Student: The target is a gamma-butyrobetaine hydroxylase-like N-terminal domain-containing protein from the Telluria group: MSIQSISNHPARGMLEIVLDSGASRTLTHATLREGCRCADCTALRRAGTPLQADGAIRLLAVEPVGAYGVQLVFSDRHDRGIYPWIYLEQLSDRAASGPPLP

The starting binder is an antibody Fv: VH: EVQLVESGGGLVQPGGSLRLSCAASGFTFSDYLMNWVRQAPGKGLEWVGEINSKLLSYTTHYAESVKGRFTISRDDSKNSLYLQMNSLKTEDTAVYYCARAVDTGRSYSDPSAREMPWGQGTTVTVSS VL: DIVMTQTPLSLSVTPGQPASISCKSSQSLDIGGGITALNWVLQKPGQSPQRLIYEASKRDSGVPDRFSGSGSGTDFTLKISRVEAEDVGVYYCMQDLRGLTFGQGTKLEIK

Predicted complex (target, then binder):
Amino acid sequence: MSIQSISNHPARGMLEIVLDSGASRTLTHATLREGCRCADCTALRRAGTPLQADGAIRLLAVEPVGAYGVQLVFSDRHDRGIYPWIYLEQLSDRAASGPPLP
Amino acid sequence: EVQLVESGGGLVQPGGSLRLSCAASGFTFSDYLMNWVRQAPGKGLEWVGEINSKLLSYTTHYAESVKGRFTISRDDSKNSLYLQMNSLKTEDTAVYYCARAVDTGRSYSDPSAREMPWGQGTTVTVSS
Amino acid sequence: DIVMTQTPLSLSVTPGQPASISCKSSQSLDIGGGITALNWVLQKPGQSPQRLIYEASKRDSGVPDRFSGSGSGTDFTLKISRVEAEDVGVYYCMQDLRGLTFGQGTKLEIK
């Protein structure tokens, strides 16, 4: 299963991902920001102080990085994170697997 | 069984135009970023440019040496990649290869997605 | 632009002896998650290029295990533990993070 398309929705703070299956999934911009794997963000996680993104954070740009994935540019000027396609899929799987219905 | 076959090379005068084609088979062409790479006689490999798949809206990027003169396009319904070359210079003389990028967005269960196939090349000679 | 610098540019090796090629990039090729956008490509005489190593250290299918790649960040090495006659050609390091950029090439010859 792979990502067929992505669409950024800045007004809603959401990135929409459509999979090869036709399934549509969404990721909040805050979830994407908290998921950054750049060196600085990785160091914060290792130190036990991971970033908690403000709900007002916005994804401003999505830049291709070869065939590997995308670089995401956020409203807090953070732009060093590269998100491989498989990582975006994994993030979207975790969001889709939210708490079970009662 | 993955194949890339370039065509359209030839002899052309400086300032002329030429269009190269790359026919793809044995894989889902529409899923892949594609590259053009060239090699001048006796020289090393030089990237010409790339075109993304539909996922990234077919965006293109070019080496500075060809920007504004060359245009990469693709037709996914024909499994074909193209290189339109305008305002050709003698330094554009080379063998031109098409090459497929790996698909890092797919499951690791598809072994062909990790290959980087190259075509056999087509020769462009720019001389007066 | 990412610049790839290769050393040496030429090697002459007695069959059965090891060979080592160094590659340095002007920028880190790490993309996170343990993935490094560094490849090694061989062009045998009269042939199209073929990739040998991807993600700095992973061998393509059918590549003999005498070929090994190592390194991360900006410094990379290709090693051939025992050079054979079929190994002659030009070896390029190549980044595929932002476009494709090749080193100058290392010509390997048998002595």

Where do they meet?

Tutor: At a site that includes the target's Pro64 to Gln71, where a Gly66 and Ala67 loop lies between strands, and the helical Trp85 and Ile86. VL Ile31, Ile35, Ala37 and Asp96 gather around target Tyr68 with VH Thr104, while VH Leu55 and Leu56 rest against target Trp85. Numbering is sequential along each chain, not by an antibody scheme. Every structure and binding outcome here is computed, not measured.

Student: Is the first candidate, VH Thr104Tyr/VL Leu97Arg, good or bad for binding?

Tutor: Bad, by the prediction, so the starting design remains our baseline, the best so far. VH Thr104, in CDR-H3, lies against target Tyr68 and hydrogen-bonds to the backbone of target Ala67 and Tyr68. Tyrosine keeps only the packing. In CDR-L3, VL Arg97 retains the backbone bond to target Gly66 but loses leucine's contact with target Val65. VH Leu33 also leaves target Gly66, and VH Asp31 comes near the like-charged target Asp20. The loss cannot be assigned to either change alone.

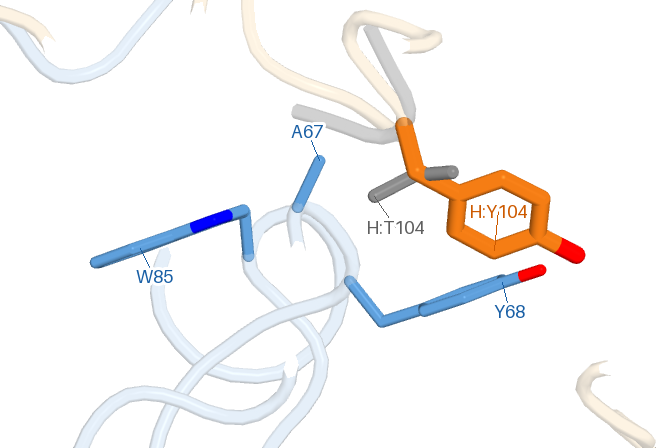
VH Thr104Tyr, with the old side chain in gray, the new one in orange, and target Ala67, Tyr68 and Trp85 in blue. The close-ups each come from a single predicted structure, whose polar contacts are dashed; the text goes by what most predictions agree on, which may be fewer bonds.

Student: What does VH Val102Ser do to affinity for the target?

Tutor: It raises predicted affinity, and this candidate becomes the baseline. Either side chain at this CDR-H3 position only grazes target Ala67, and VH Tyr108 loses its packing against target Ile86. Serine is smaller and more polar than valine, but the contacts do not explain the gain.

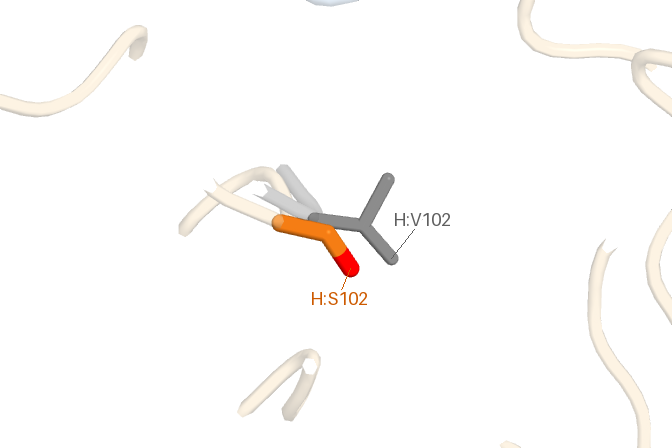
VH Val102Ser, with no target residue near enough to appear.

Student: Is binding stronger or weaker with VH Gly105Arg/VL Gly34Phe?

Tutor: Stronger in the model, and both changes carry forward. VH Gly105 makes only glancing contact, whereas arginine lies against target Ser2 and Trp85 and hydrogen-bonds to the backbone of target Ile3. In CDR-L1, VL Gly34 has no lasting contact, whereas phenylalanine meets target Arg37, Pro84 and Tyr87. VL Ile31 also gains target Pro84, though VH Thr104 loses its bond to the target's Tyr68 backbone. The new side chains probably help by covering surface that glycine leaves open, but their separate shares are unknown.

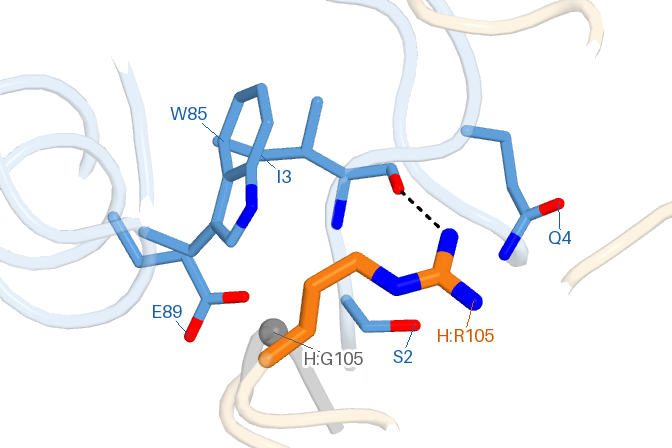
VH Gly105Arg beside target Ser2, Ile3, Gln4, Trp85 and Glu89.

Student: Good or bad for binding: VH Ser107Arg?

Tutor: Neither, as modelled, so the baseline stays. Serine at this CDR-H3 position just brushes target Ser2, and arginine finds no steady partner. Its extra length and charge seem to go unused.

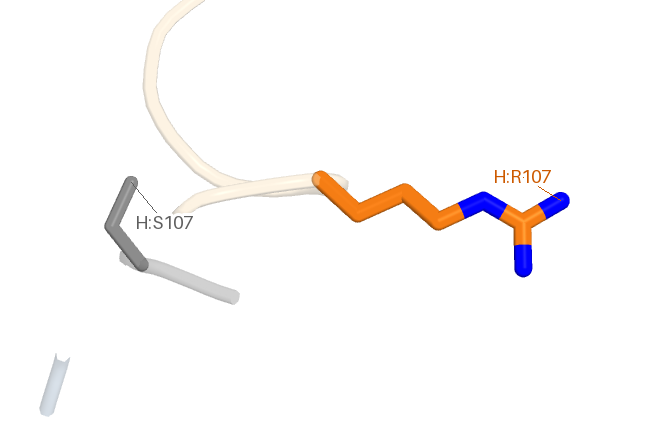
VH Ser107Arg, with the old binder laid onto the new pose and no target residue close enough to draw.

Student: What happens to affinity with VH Ser102Val, which restores the original residue?

Tutor: Predicted affinity stays about level, and serine is kept. Both residues again only skim target Ala67. Serine's earlier advantage does not show now that VH Arg105 and VL Phe34 are present, which suggests that the value of a change can depend on the rest of the design.

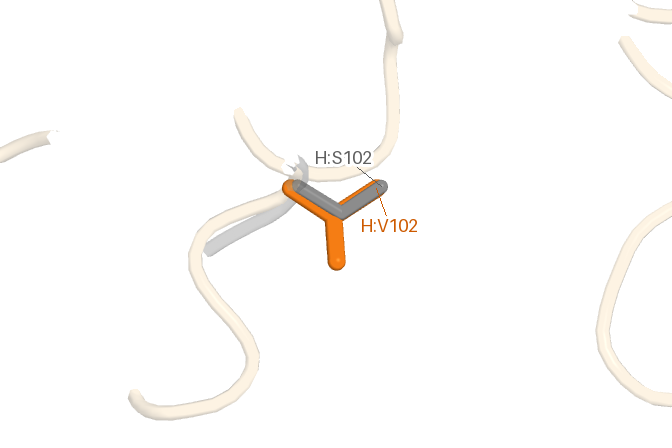
VH Ser102Val, with no target residue within drawing range.

Student: Which word fits binding with VH Ser57Phe, stronger or weaker?

Tutor: Neither; it is predicted to be about equal, and the baseline holds. This CDR-H2 serine has no regular contact with the target, and phenylalanine only just reaches target Ile6. An aromatic ring usually helps by burying surface, and so light a touch probably buries little.

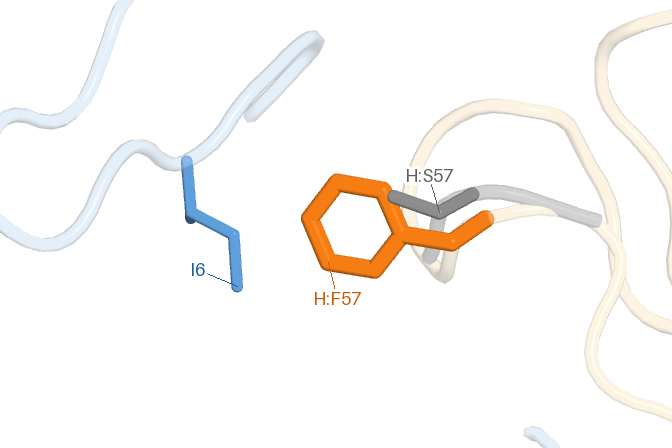
VH Ser57Phe near target Ile6.

Student: Is VH Leu33Gln/VH Thr104Val good or bad for binding?

Tutor: Bad, according to the model, so neither is kept. In CDR-H1, VH Gln33 trades leucine's packing against target Gly66 for a hydrogen bond to that residue's backbone. VH Val104 still rests on target Tyr68 but loses the bond to the target's Ala67 backbone. Valine has nearly threonine's shape without its hydroxyl, so the missing bond is a plausible cause, although the glutamine may also contribute.

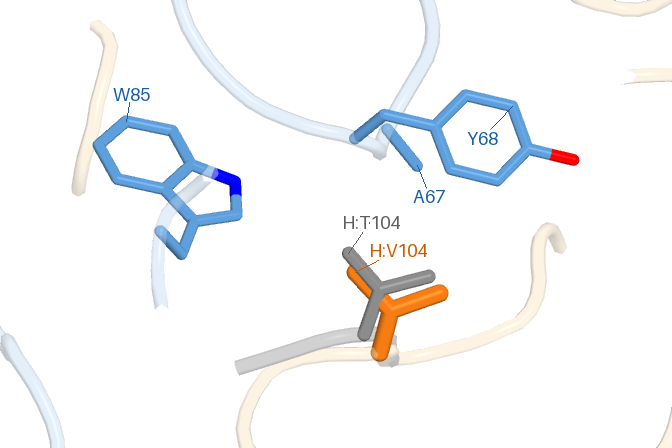
VH Thr104Val with target Ala67, Tyr68 and Trp85.

Student: What does VH Thr104Ser/VH Arg105Leu do to affinity?

Tutor: It reduces computed affinity, leaving the baseline in place. VH Ser104 has a hydroxyl but lacks threonine's methyl group, and it holds neither target Ala67 nor Tyr68. VH Leu105 still covers target Ser2 and Trp85 and adds Ile86, but cannot make arginine's bond to the target's Ile3 backbone. VH Arg106 picks up target Ser2. The added packing apparently fails to repay what is lost, though the two changes cannot be judged separately.

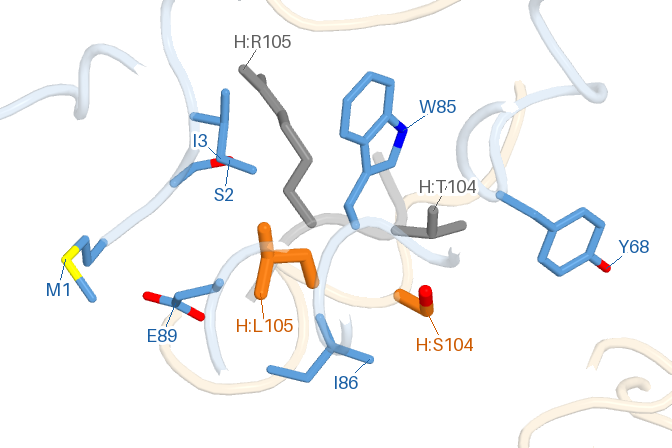
VH Thr104Ser/VH Arg105Leu among target residues including Ser2, Ile3, Tyr68, Trp85 and Ile86.

Student: Stronger or weaker binding for VL Phe34Leu?

Tutor: Neither; the prediction is about equal, and phenylalanine stays. Leucine meets the same target residues, Arg37, Pro84 and Tyr87, while VL Ile35 gains contact with target Pro84. This patch seems to accept a sizeable hydrophobic side chain with or without a ring.

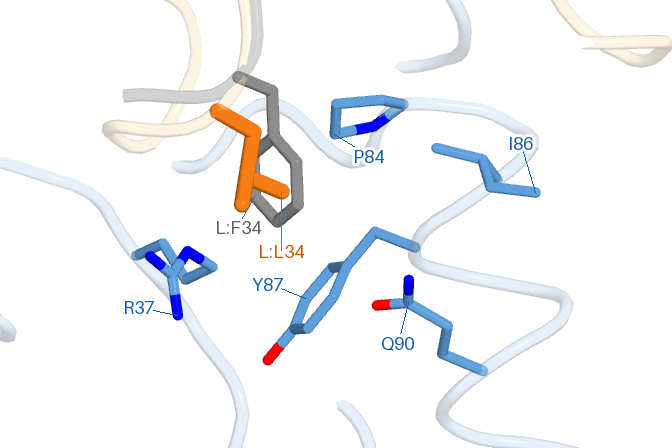
VL Phe34Leu with target Arg37, Pro84, Ile86, Tyr87 and Gln90.

Student: And VL Asp96Tyr, good or bad?

Tutor: Very bad for predicted binding, and it is not kept. VL Asp96, in CDR-L3, both hydrogen-bonds to target Tyr68 and sits against it. With tyrosine there, the model cannot place the binder with confidence, so no new contacts can be described. A compact carboxylate is a natural partner for a tyrosine hydroxyl, and a bulky ring may both break that pairing and crowd the site.

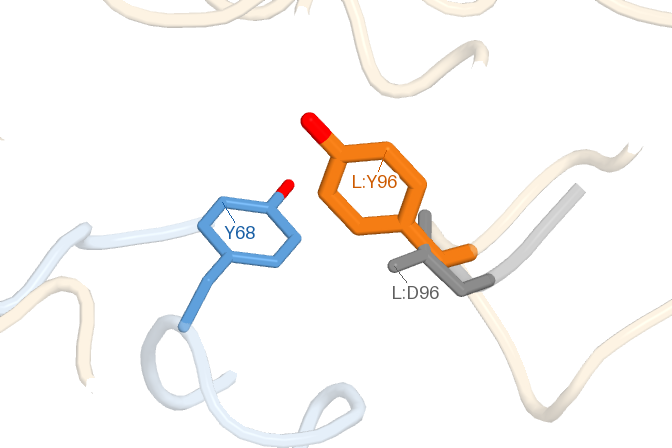
VL Asp96Tyr beside target Tyr68.

Student: How does VH Ser102Gln affect affinity?

Tutor: It leaves modelled affinity about where it is, so the baseline keeps serine. Serine grazes target Ala67, and the longer glutamine grazes target Tyr68 as well, without engaging either. In this baseline, serine, valine and glutamine all perform similarly, as might be expected at the margin of an interface.

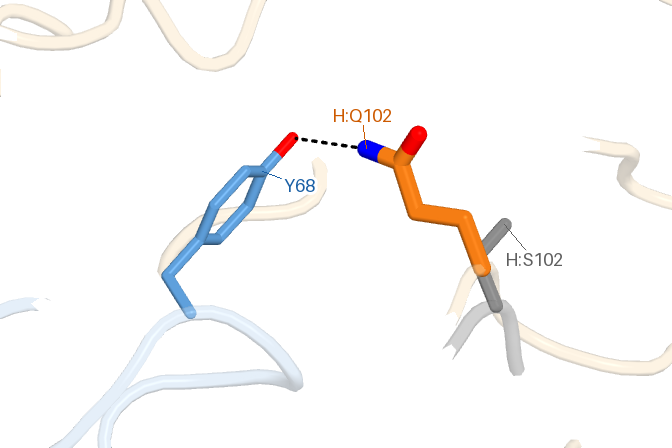
VH Ser102Gln near target Tyr68.

Student: Does the VL Ile35Asp candidate bind more strongly or more weakly?

Tutor: Neither; it computes as about equal, and the baseline is unchanged. The CDR-L1 isoleucine lies against target Tyr68, while aspartate has no stable contact. VL Ile31 also loses target Ile82 and Pro84. One might expect a penalty for giving up that packing, and the contacts do not explain its absence.

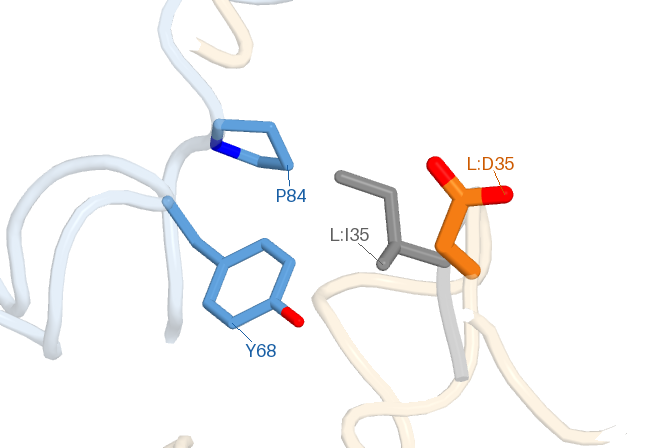
VL Ile35Asp with target Tyr68 and Pro84.

Student: Good or bad for binding: VL Asp96Gly/VL Arg98Met?

Tutor: Bad by a large predicted margin, so both are dropped. VL Gly96 loses aspartate's hydrogen bond and packing with target Tyr68, merely brushing it and target Gly66. VL Met98 loses arginine's bond to target Gln71 and finds no steady substitute. VL Phe34 gains target Ile86, evidently without making up the difference. The polar contacts of CDR-L3 therefore look important, though this pair does not reveal what the arginine is worth alone.

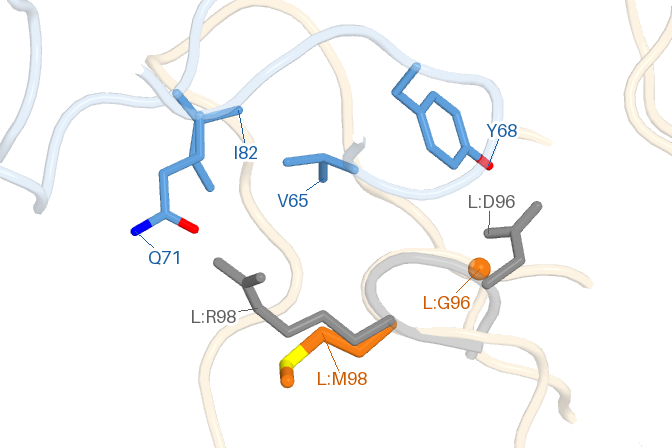
VL Asp96Gly/VL Arg98Met with target Val65, Tyr68, Gln71 and Ile82.

Student: What does VH Leu56Gly do to affinity?

Tutor: It raises it in the prediction, giving a new baseline. The CDR-H2 leucine rests against target Pro64 and Trp85, while glycine scarcely reaches Pro64. Elsewhere, VH Asn52 gains a hydrogen bond to the target's Gly66 backbone as VL Leu97 loses its own. VL Ile35 gains packing with target Pro84, and VL Arg98 with target Val65. Removing the side chain, or making the loop more flexible, may let both chains settle differently on the target.

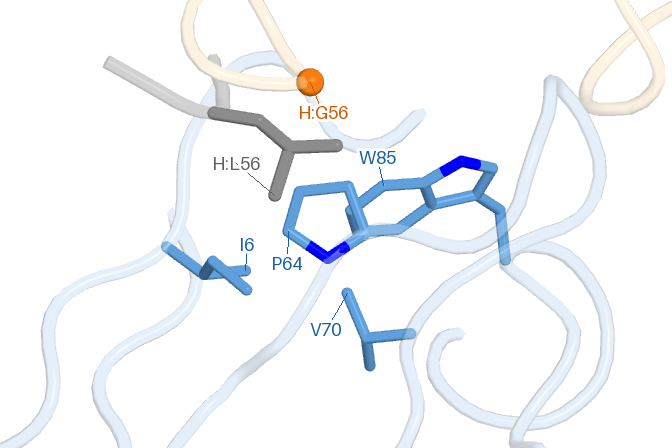
VH Leu56Gly with target Ile6, Pro64, Val70 and Trp85.

Student: Is binding stronger or weaker with VL Ile31Val?

Tutor: Neither; it is expected to be about equal, and isoleucine stays. Isoleucine spans target Tyr68, Ile82 and Pro84, while the shorter valine retains only Tyr68. As with VL Ile35Asp, losing this position's reach to target Ile82 and Pro84 appears to cost little.

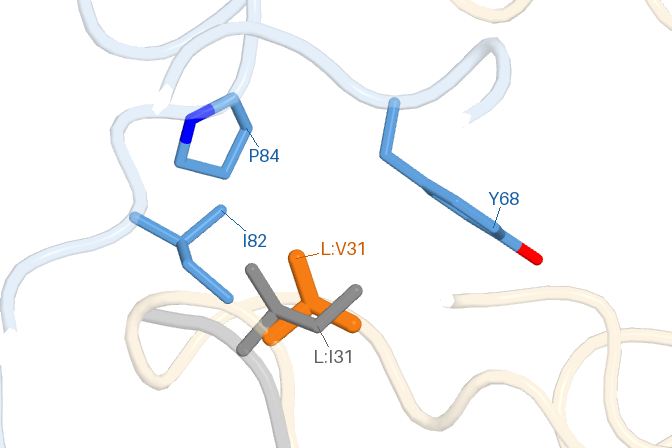
VL Ile31Val with target Tyr68, Ile82 and Pro84.

Student: Which design comes out best overall?

Tutor: The one carrying VH Leu56Gly/VH Val102Ser/VH Gly105Arg/VL Gly34Phe. Its predicted binding is far better than the starting design's, and its interface is modelled with confidence. Its sequence is: VH: EVQLVESGGGLVQPGGSLRLSCAASGFTFSDYLMNWVRQAPGKGLEWVGEINSKLGSYTTHYAESVKGRFTISRDDSKNSLYLQMNSLKTEDTAVYYCARASDTRRSYSDPSAREMPWGQGTTVTVSS VL: DIVMTQTPLSLSVTPGQPASISCKSSQSLDIGGFITALNWVLQKPGQSPQRLIYEASKRDSGVPDRFSGSGSGTDFTLKISRVEAEDVGVYYCMQDLRGLTFGQGTKLEIK

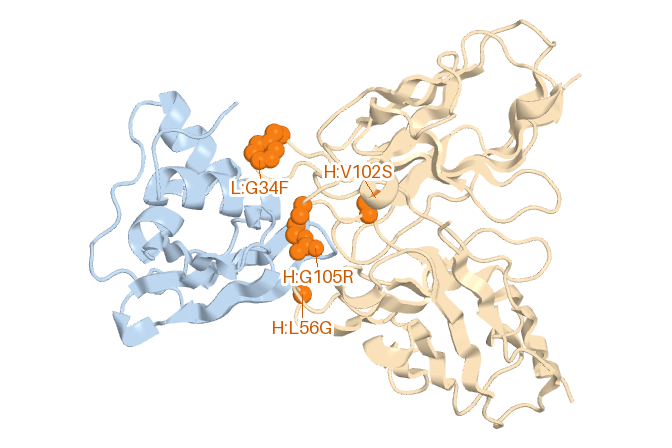
The whole final complex, with the target in pale blue, the binder in pale orange and the side chains that differ from the start as orange spheres.

Student: So what does this target want from a binder?

Tutor: Around target Tyr68, the predictions favor compact side chains that both pack and hydrogen-bond: VL Asp96 for the tyrosine itself, and VH Thr104 for its ring and the neighboring target Ala67 backbone. They also favor keeping the long, polar VL Arg98 facing target Gln71. Of these, only VL Asp96 is tested alone.

Farther out, they favor a pair of larger residues over glycines: VH Arg105, which covers target Trp85 and bonds to the target's Ile3 backbone, and a hydrophobic VL Phe34 or Leu34 against target Arg37 and Tyr87. At VH position 56 they prefer glycine to leucine, so more bulk is not always better.

They argue against tyrosine at VL position 96 and against combinations that strip away the hydrogen bonds of VL Asp96 and Arg98 or of VH Thr104. They show no reward for the larger side chains tried at VH positions 57, 102 and 107, which at most graze the target.